Side-chain changes in a nanobody modelled against a TfoX N-terminal domain-containing protein

The starting design was a 116-residue nanobody (VHH) modelled against a TfoX N-terminal domain-containing protein from Actinomycetota.

Target sequence: MAYDLDLAERVRELVGGADERRMFGGLAFLVNGHMAVCVSGQGGLMVRVPAEETGALIGREHVEPMVMSGREVRGWIRVSTAGVSDTRRLRSWVDRGIAYARSLHPK

Starting design: QLQLVESGGGLVQAGGSLRLSCTASGSVYAGGWFRQGPGKEREFVAYILVKGGSTYYADSVKGRFTISRDNAKNTLYLQMNSLKSEDTAVYYCAARSRPGSHSRVWGKGTRVTVSS

Structure prediction before any mutation:
């Protein structure tokens, strides 16, 4: 298994009927044809955000820039497992990713 | 487990400069500085991705503070210029050795006092 199945089920309930694809070494949920969030194979939740918001979000506990192959993936952050441990926190992060994906031109 | 040791704190007059160092016991993937002022919650100051060199700053320190690294020494630096009394805090280094769900590792902190 390459990703947290329990976290994926929790996210699935919150997104409600989104397309799912194996991407980023985990399970991505697509909204409006764009990846909104991804359940990480390395734990936690990757969330798509406007790239200019990354600096403000990194100051939050449990948040860091998303990095793949040693390089930042701009427009994404990673929230650790502890940062999404309760449903209220998870919903907040999932809603943020969904809102941004919905703001983009449909694919 | 990664171990972090801060140094370089002290007493400095407003308008002055100070450089903090954070030496890690091993390779650092990403890390940075946080601070806690008297009676305040710990707040973000600066962060750097060791590969790629991307840097991030809190608005309150932009233009005055510069984060940097020396990978050969596993050391992060925080150059603090144009210091103000509100910069008075215990400064903590925090870092990760790899990506994932693990929490940041924290140093014990170094105190910076900016006198008016």
């Amino acid at each position: 298994m390459a990703y947290d199945l329990d976290l994926a089920e929790r996210v699935r309930e919150l997104v409600g009927g989104a397309d799912e694809r194996r991407m980023f070494g985990g399970l991505a949920f697509l909204v409006n044809g764009h990846m909104a969030v991804c359940v990480s194979g390395q734990g936690g939740l990757m969330v798509r955000v406007p790239a200019e918001e990354t600096g403000a979000l990194i100051g939050r506990e449990h948040v860091e820039p998303m990095v793949m192959s040693g390089r930042e993936v701009r427009g994404w952050i990673r929230v650790s497992t502890a940062g999404v441990s309760d449903t209220r926190r998870l919903r907040s992060w999932v809603d943020r990713g969904i809102a941004y994906a919905r703001s983009l031109h449909p694919k | 487990q990664l171990q972090l040791v801060e140094s370089g704190g002290g007493l400095v007059q407003a308008g002055g400069s100070l450089r903090l160092s954070c030496t890690a016991s091993g390779s650092v993937y990403a890390g940075g500085w946080f601070r806690q002022g008297p009676g305040k919650e710990r707040e973000f100051v600066a962060y750097i991705l060791v590969k790629g060199g991307s840097t991030y700053y809190a608005d309150s320190v932009k233009g005055r503070f510069t984060i940097s690294r020396d990978n050969a020494k596993n050391t992060l630096y925080l150059q603090m210029n144009s210091l103000k009394s509100e910069d008075t805090a215990v400064y903590y280094c925090a870092a990760r050795s790899r990506p994932g769900s693990h929490s940041r590792v924290w140093g014990k902190g170094t105190r910076v006092t900016v006198s008016s």

Residues are numbered sequentially along each chain, without an antibody numbering scheme. All structures and outcomes were computed, and none was confirmed by experiment.

The nanobody sat mainly across the target's stretch from T54 to E72. Binder F44, Y47, L49, Y56 and Y29 together covered a largely nonpolar surface formed by target I58, G59, P65 and V67, and binder K51 rested against target G70. Binder S54 and Y56 hydrogen-bonded to target E72, R96 formed a salt bridge with target E64, and R104 bonded to the backbone of target V63. Binder S101 met a separate target loop at Q42 and G43.

Step 1. Under R96V and G100N, predicted affinity for the target rose sharply. V96 gave up the salt bridge but still touched target E64. Where glycine had only grazed the target, N100 lay against its G43 and S80 and hydrogen-bonded to the backbone and side chain of its T81. Binder Y29 and A30 also gained contact with target P65. The new amide bonds plausibly helped, although neither change was made alone. This variant became the current lead.

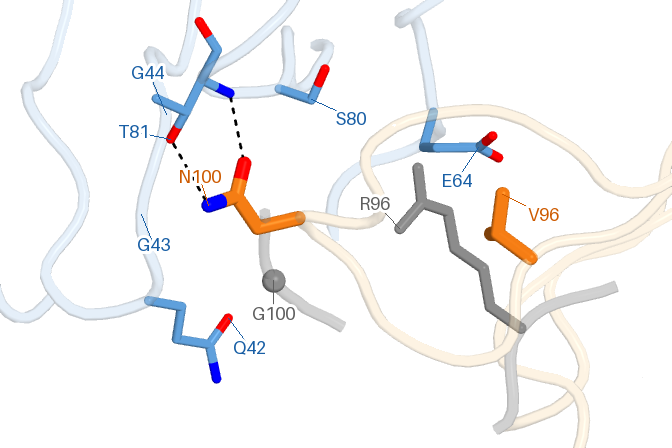
R96V and G100N near target G43, E64, S80 and T81, with old side chains in gray, new ones in orange and target residues in blue. These views use one predicted model apiece and draw its polar contacts as dashes; the text follows the consensus of the predictions, so the two can differ.

Step 2. H102E in the binder gave a design predicted to be on par with the current lead. The hydrogen bond to target H62 survived, as suits a bond made by the binder's backbone. Contact with target A82 was lost, as was that between binder N100 and target S80, apparently at little cost. The change was not kept.

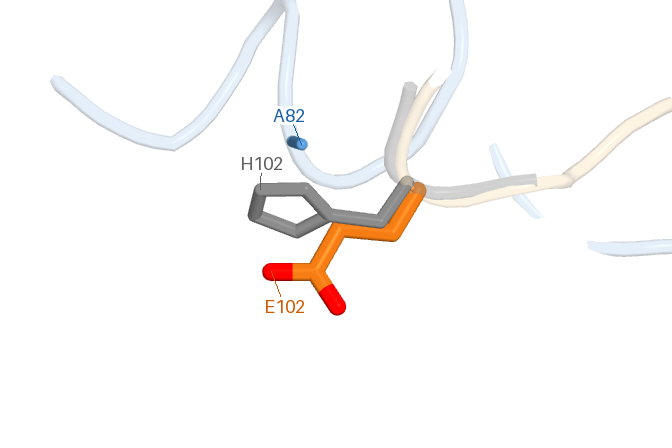
H102E beside target A82.

Step 3. As for the variant with L49W and Y56R, it was predicted to bind far worse. L49 had fitted against target P65, V67 and E72, while Y56 had covered target T54, I58 and P65 and bonded to E72. The variant could not be placed reliably, so its contacts were unknown. Crowding by tryptophan or loss of the tyrosine ring could have been responsible, and both changes were dropped.

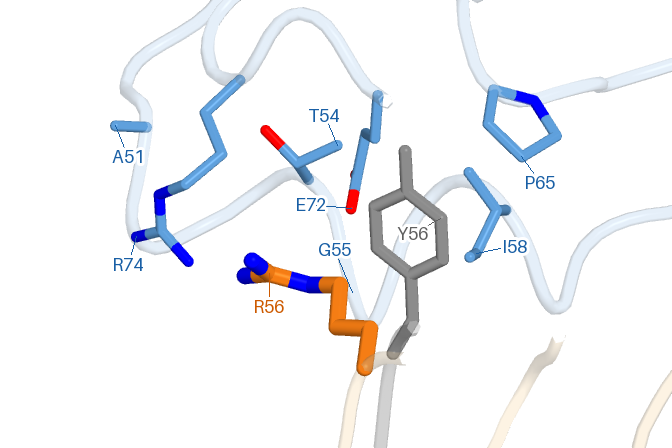
Y56R among target T54, I58, P65, E72 and R74.

Step 4. Under Y29R and V96L, computed affinity fell steeply. Y29 had leaned on target V67 and bonded to the backbone of target P65, whereas R29 found no lasting partner. L96 touched target E64, as valine had. Binder A30, S54 and P99 lost their packing against target P65, E72 and R78, respectively. The contacts suggested that the tyrosine was missed, but the larger leucine may have contributed. Neither change was retained.

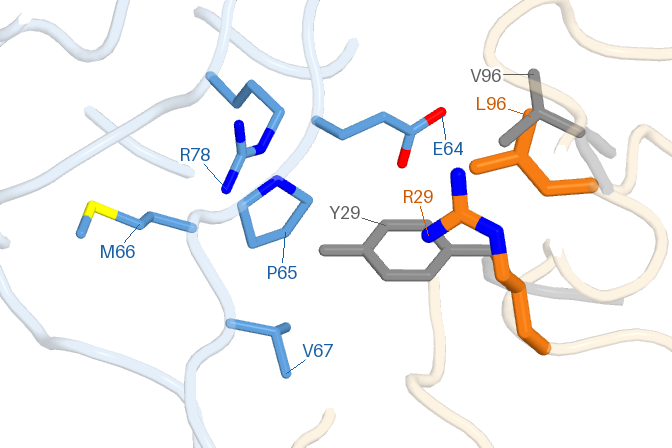
Y29R and V96L with target E64, P65, M66, V67 and R78.

Step 5. Y56M and S101T made what was likely a much poorer binder than the current lead. M56 still touched target P65 and E72, but it no longer reached target T54 and I58 and had no hydroxyl to offer E72. T101 gained a backbone hydrogen bond to target S80, which serine had only brushed. Binder Y29, A30 and F44 also lost contacts, suggesting a looser fit overall. The pair was discarded.

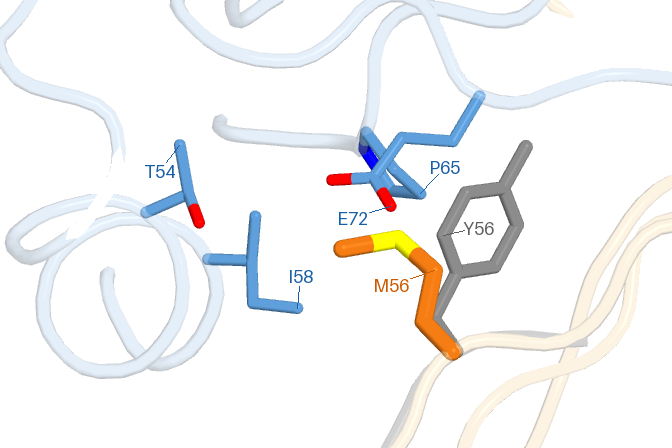
Y56M near target T54, I58, P65 and E72, with the old binder laid onto the new pose.

Step 6. The variant carrying S54H and R104H was expected to bind far worse, and it was set aside. S54 had bonded to target E72. R104 had bonded to the backbone of target I58, R60 and V63 and formed a salt bridge with target E64. No dependable arrangement emerged for the variant. Histidine, shorter than arginine and mostly uncharged, would hardly reproduce that network, though its bulk at position 54 may also have mattered.

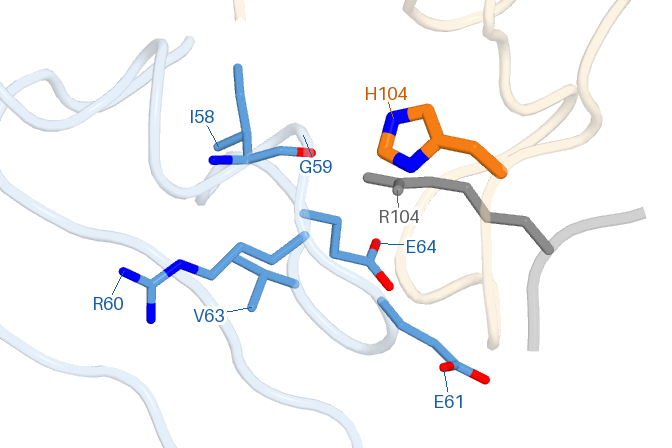
R104H with target I58, R60, V63 and E64.

Step 7. Under Y47W and Y56I, modelled affinity dropped greatly. Both tyrosines had rested on target I58 and P65, with Y47 bonding to target E64 and Y56 to target E72. The variant's position was too uncertain to assign contacts. Each change removed a hydroxyl and altered the shape facing the nonpolar patch, so either could have done harm. Neither was carried forward.

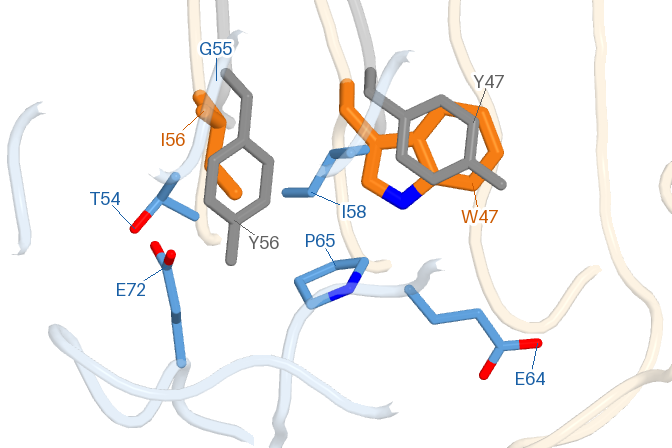
Y47W and Y56I around target T54, I58, E64, P65 and E72.

Step 8. Y47H alone gave a design predicted to be a poorer binder than the current lead, and it was rejected. H47 kept the contacts with target I58 and P65 and the hydrogen bond to target E64, but no longer lay snugly against that glutamate. Binder Y29 and A30 lost their links to target P65, while S101 gained a backbone bond to target S80. The smaller ring seemed to fill the site less well.

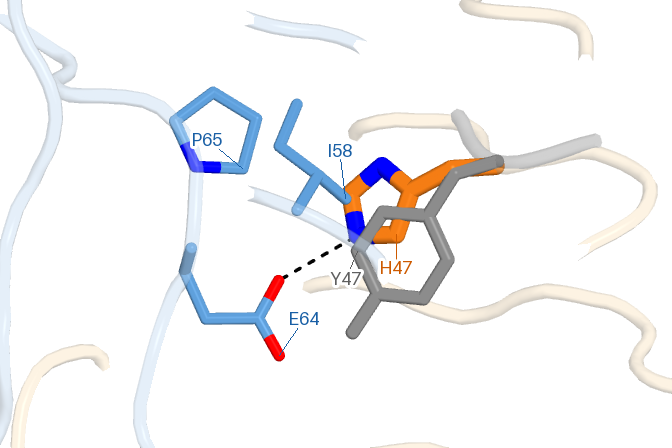
Y47H beside target I58, E64 and P65.

Step 9. For the variant with L49R and S54Y, the prediction was weaker binding. Both new side chains touched only target V67, so position 49 lost target P65 and E72, and position 54 lost its hydrogen bond to E72. Binder Y29 and A30 also lost their contacts. Arginine formed no salt bridge with the nearby glutamate, and the larger residues may have been difficult to accommodate. The current lead stood.

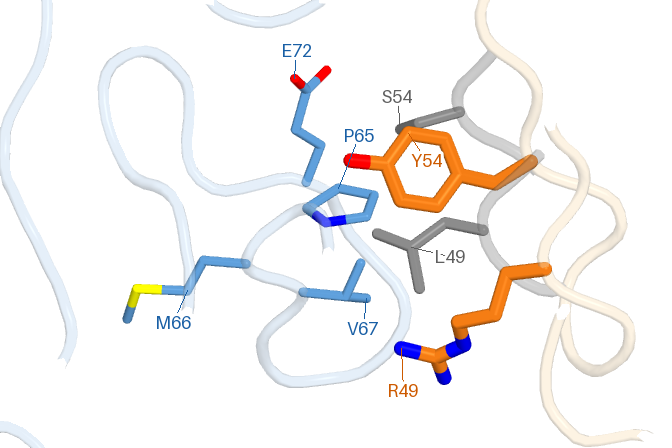
L49R and S54Y with target P65, M66, V67 and E72.

Step 10. Under G52V, predicted affinity went up. Glycine had scarcely reached target G70, whereas valine settled against target V67. Binder Y29 gained a hydrogen bond to the backbone of that same residue, although N100 lost contact with target S80. A small nonpolar side chain probably extended the hydrophobic part of the interface. This variant became the current lead.

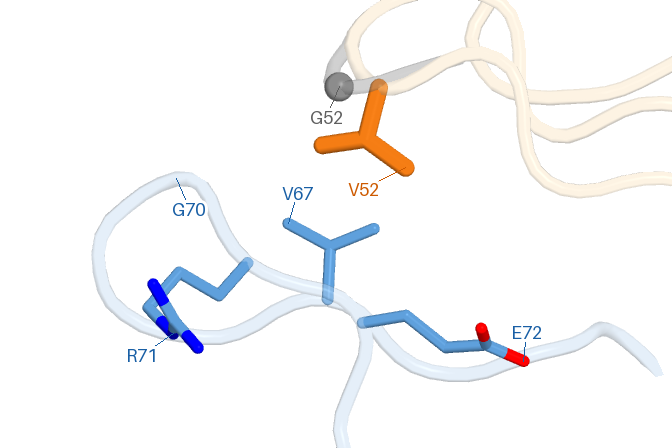
G52V near target V67, G70, R71 and E72.

Step 11. K51S and S101A produced what was likely a better binder than the current lead. K51 had by then no consistent contact, and S51 only skimmed target V67. A101, like the serine before it, lay at the fringe of target S80. These contacts did not explain the gain. Both changes were carried forward.

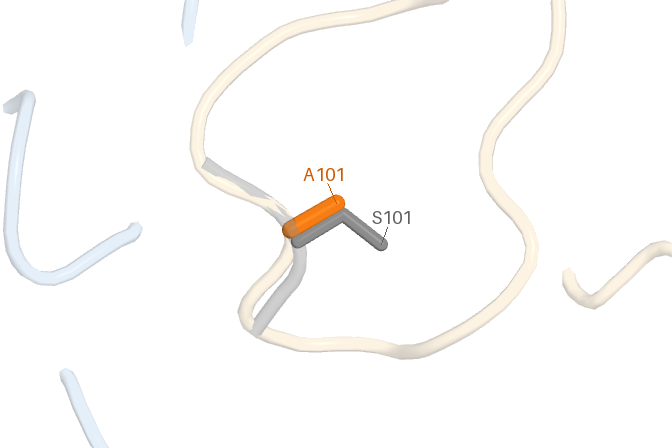
S101A, with no target residue close enough to be drawn.

Step 12. In the case of the R104A variant, computed binding was far worse. Alanine could supply neither the hydrogen bonds to the backbone of target I58, R60 and V63 nor the salt bridge with target E64, and the binder no longer had a well-defined position. Made alone, the change implied that the long, charged arginine anchored the complex. R104 was kept.

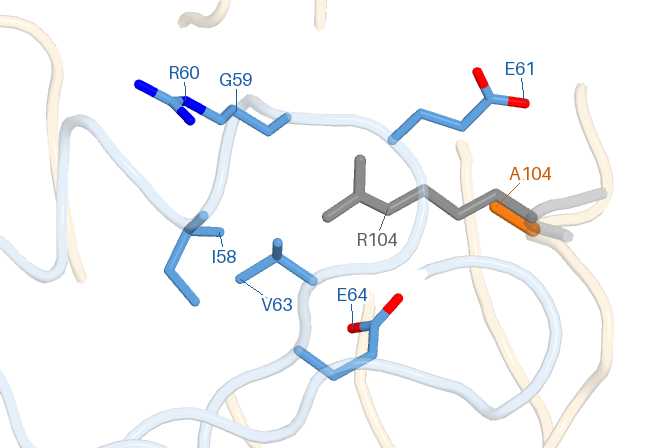
R104A near target I58, R60, V63 and E64, with the variant laid onto the earlier design's pose.

Step 13. Under Y47V, expected affinity went down. Valine kept contact with target I58 but lost target P65 and E64, including the hydrogen bond. A contact gained between binder V52 and target V67 did not compensate. As with histidine, a smaller residue appeared unable to span the surface that tyrosine covered, and Y47 stayed.

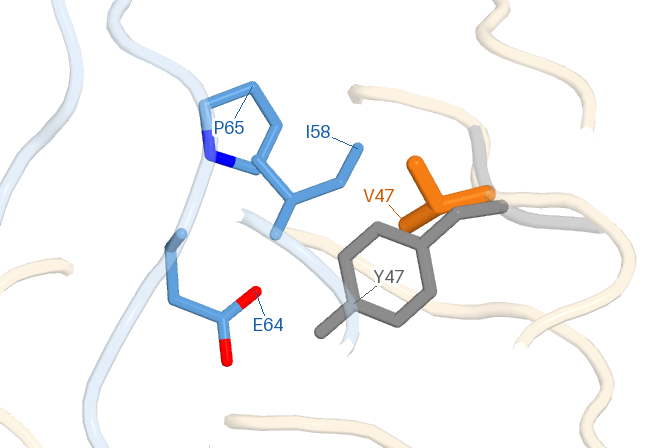
Y47V beside target I58, E64 and P65.

Step 14. Y29T in the binder was predicted to make it poorer than the current lead, and the change was dropped. Tyrosine had lain against target V67 and bonded to the target backbone at P65 and V67, whereas threonine held no stable contact. Binder A30, L49 and S54 lost packing against target P65, V67 and E72, respectively. A hydroxyl on so short a side chain presumably could not reach.

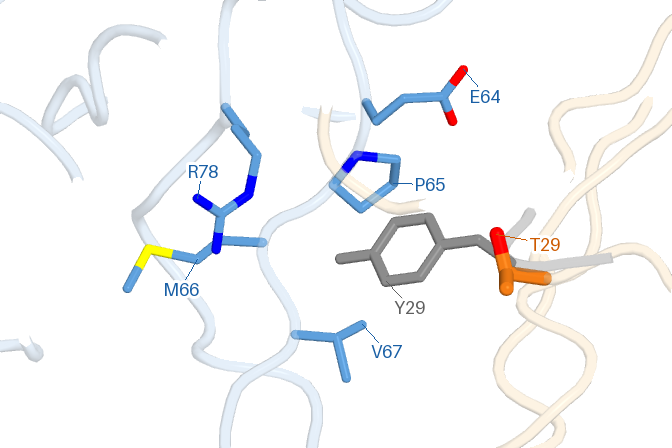
Y29T with target E64, P65, M66, V67 and R78.

Step 15. The Y29V variant was modelled as binding worse and was not adopted. Valine made none of the tyrosine's contacts with target P65 and V67, and binder A30, L49 and S54 lost the same packing as with threonine. Since polar and nonpolar residues of similar size fared alike, the position probably depended on the reach of the tyrosine ring and its hydroxyl.

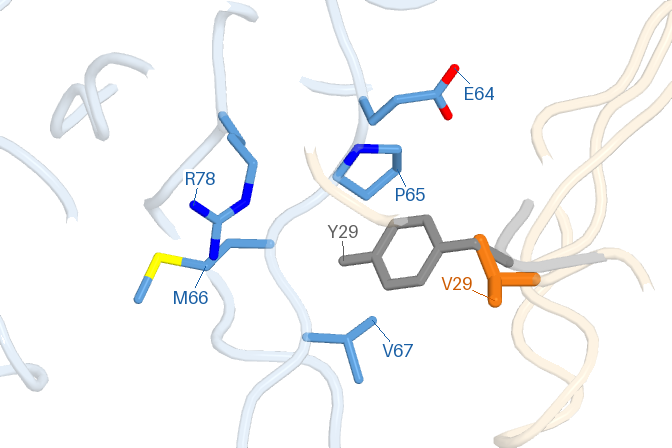
Y29V with target E64, P65, M66, V67 and R78.

Step 16. Under L49M and P99Q, predicted affinity declined sharply. L49 had nestled among target P65, V67 and E72, and P99 had rested on target R78. The variant yielded no trustworthy placement. Both changes introduced more flexible residues, which may have loosened the fit, but their effects could not be separated. The current lead was unchanged.

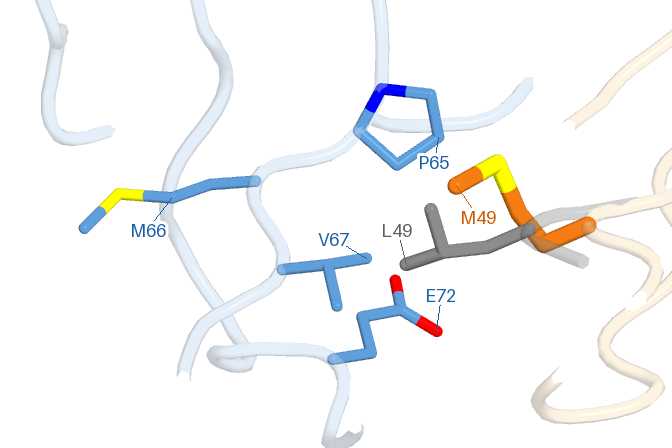
L49M among target P65, M66, V67 and E72.

Step 17. N100T left what was likely a poorer binder than the current lead. Threonine touched target Q42 instead of G43 and lost the hydrogen bonds to target T81. Binder H102 gained a backbone bond to target S80, while V52 and S54 lost packing against target G70 and E72, respectively. The longer asparagine amide seemed better suited to reaching T81, and it was retained.

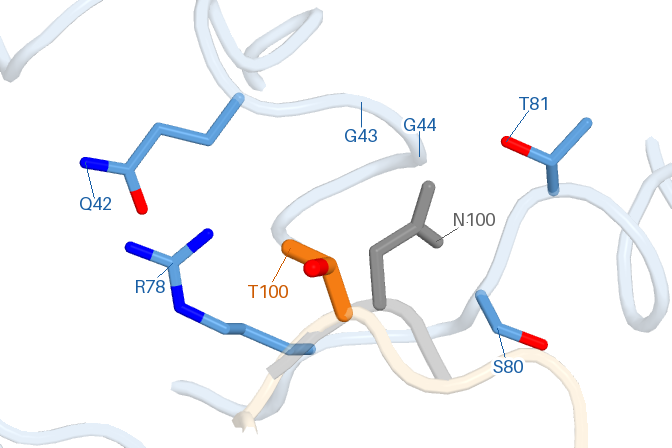
N100T near target Q42, G43, S80 and T81.

The best design overall came from step 11. It carried R96V, G100N, G52V, K51S and S101A, had a confidently modelled interface, and was predicted to bind far better than the start.

Final design: QLQLVESGGGLVQAGGSLRLSCTASGSVYAGGWFRQGPGKEREFVAYILVSVGSTYYADSVKGRFTISRDNAKNTLYLQMNSLKSEDTAVYYCAAVSRPNAHSRVWGKGTRVTVSS

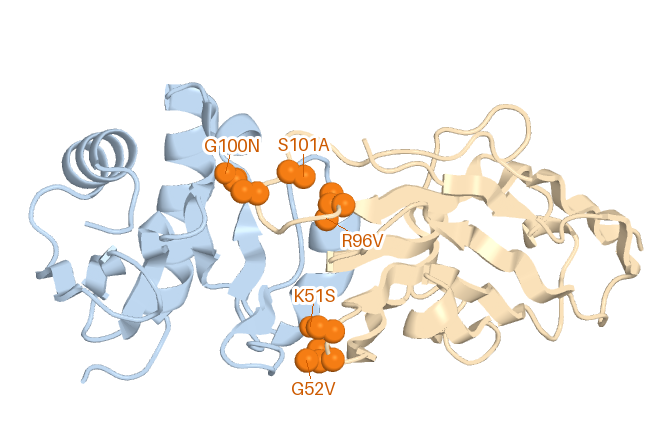
The whole final complex, with the target in pale blue, the binder in pale orange and side chains that differ from the start as orange spheres.

For this target, the predictions favored a binder that covered the nonpolar surface at target I58, P65 and V67 while hydrogen-bonding to the backbone and glutamates around it. Single changes supported arginine at binder position 104 for the target backbone and E64, tyrosines at 29 and 47 for their reach and hydroxyls, asparagine at 100 for target T81, and valine over glycine at 52. Evidence for binder L49, S54, Y56, V96 and P99, and for small residues at 51 and 101, came only from paired changes and was less certain. Binder position 102 tolerated glutamate. The predictions argued against shortening R104 or the interface tyrosines and, more tentatively, against bulky replacements at binder positions 49 and 54, beside target E72.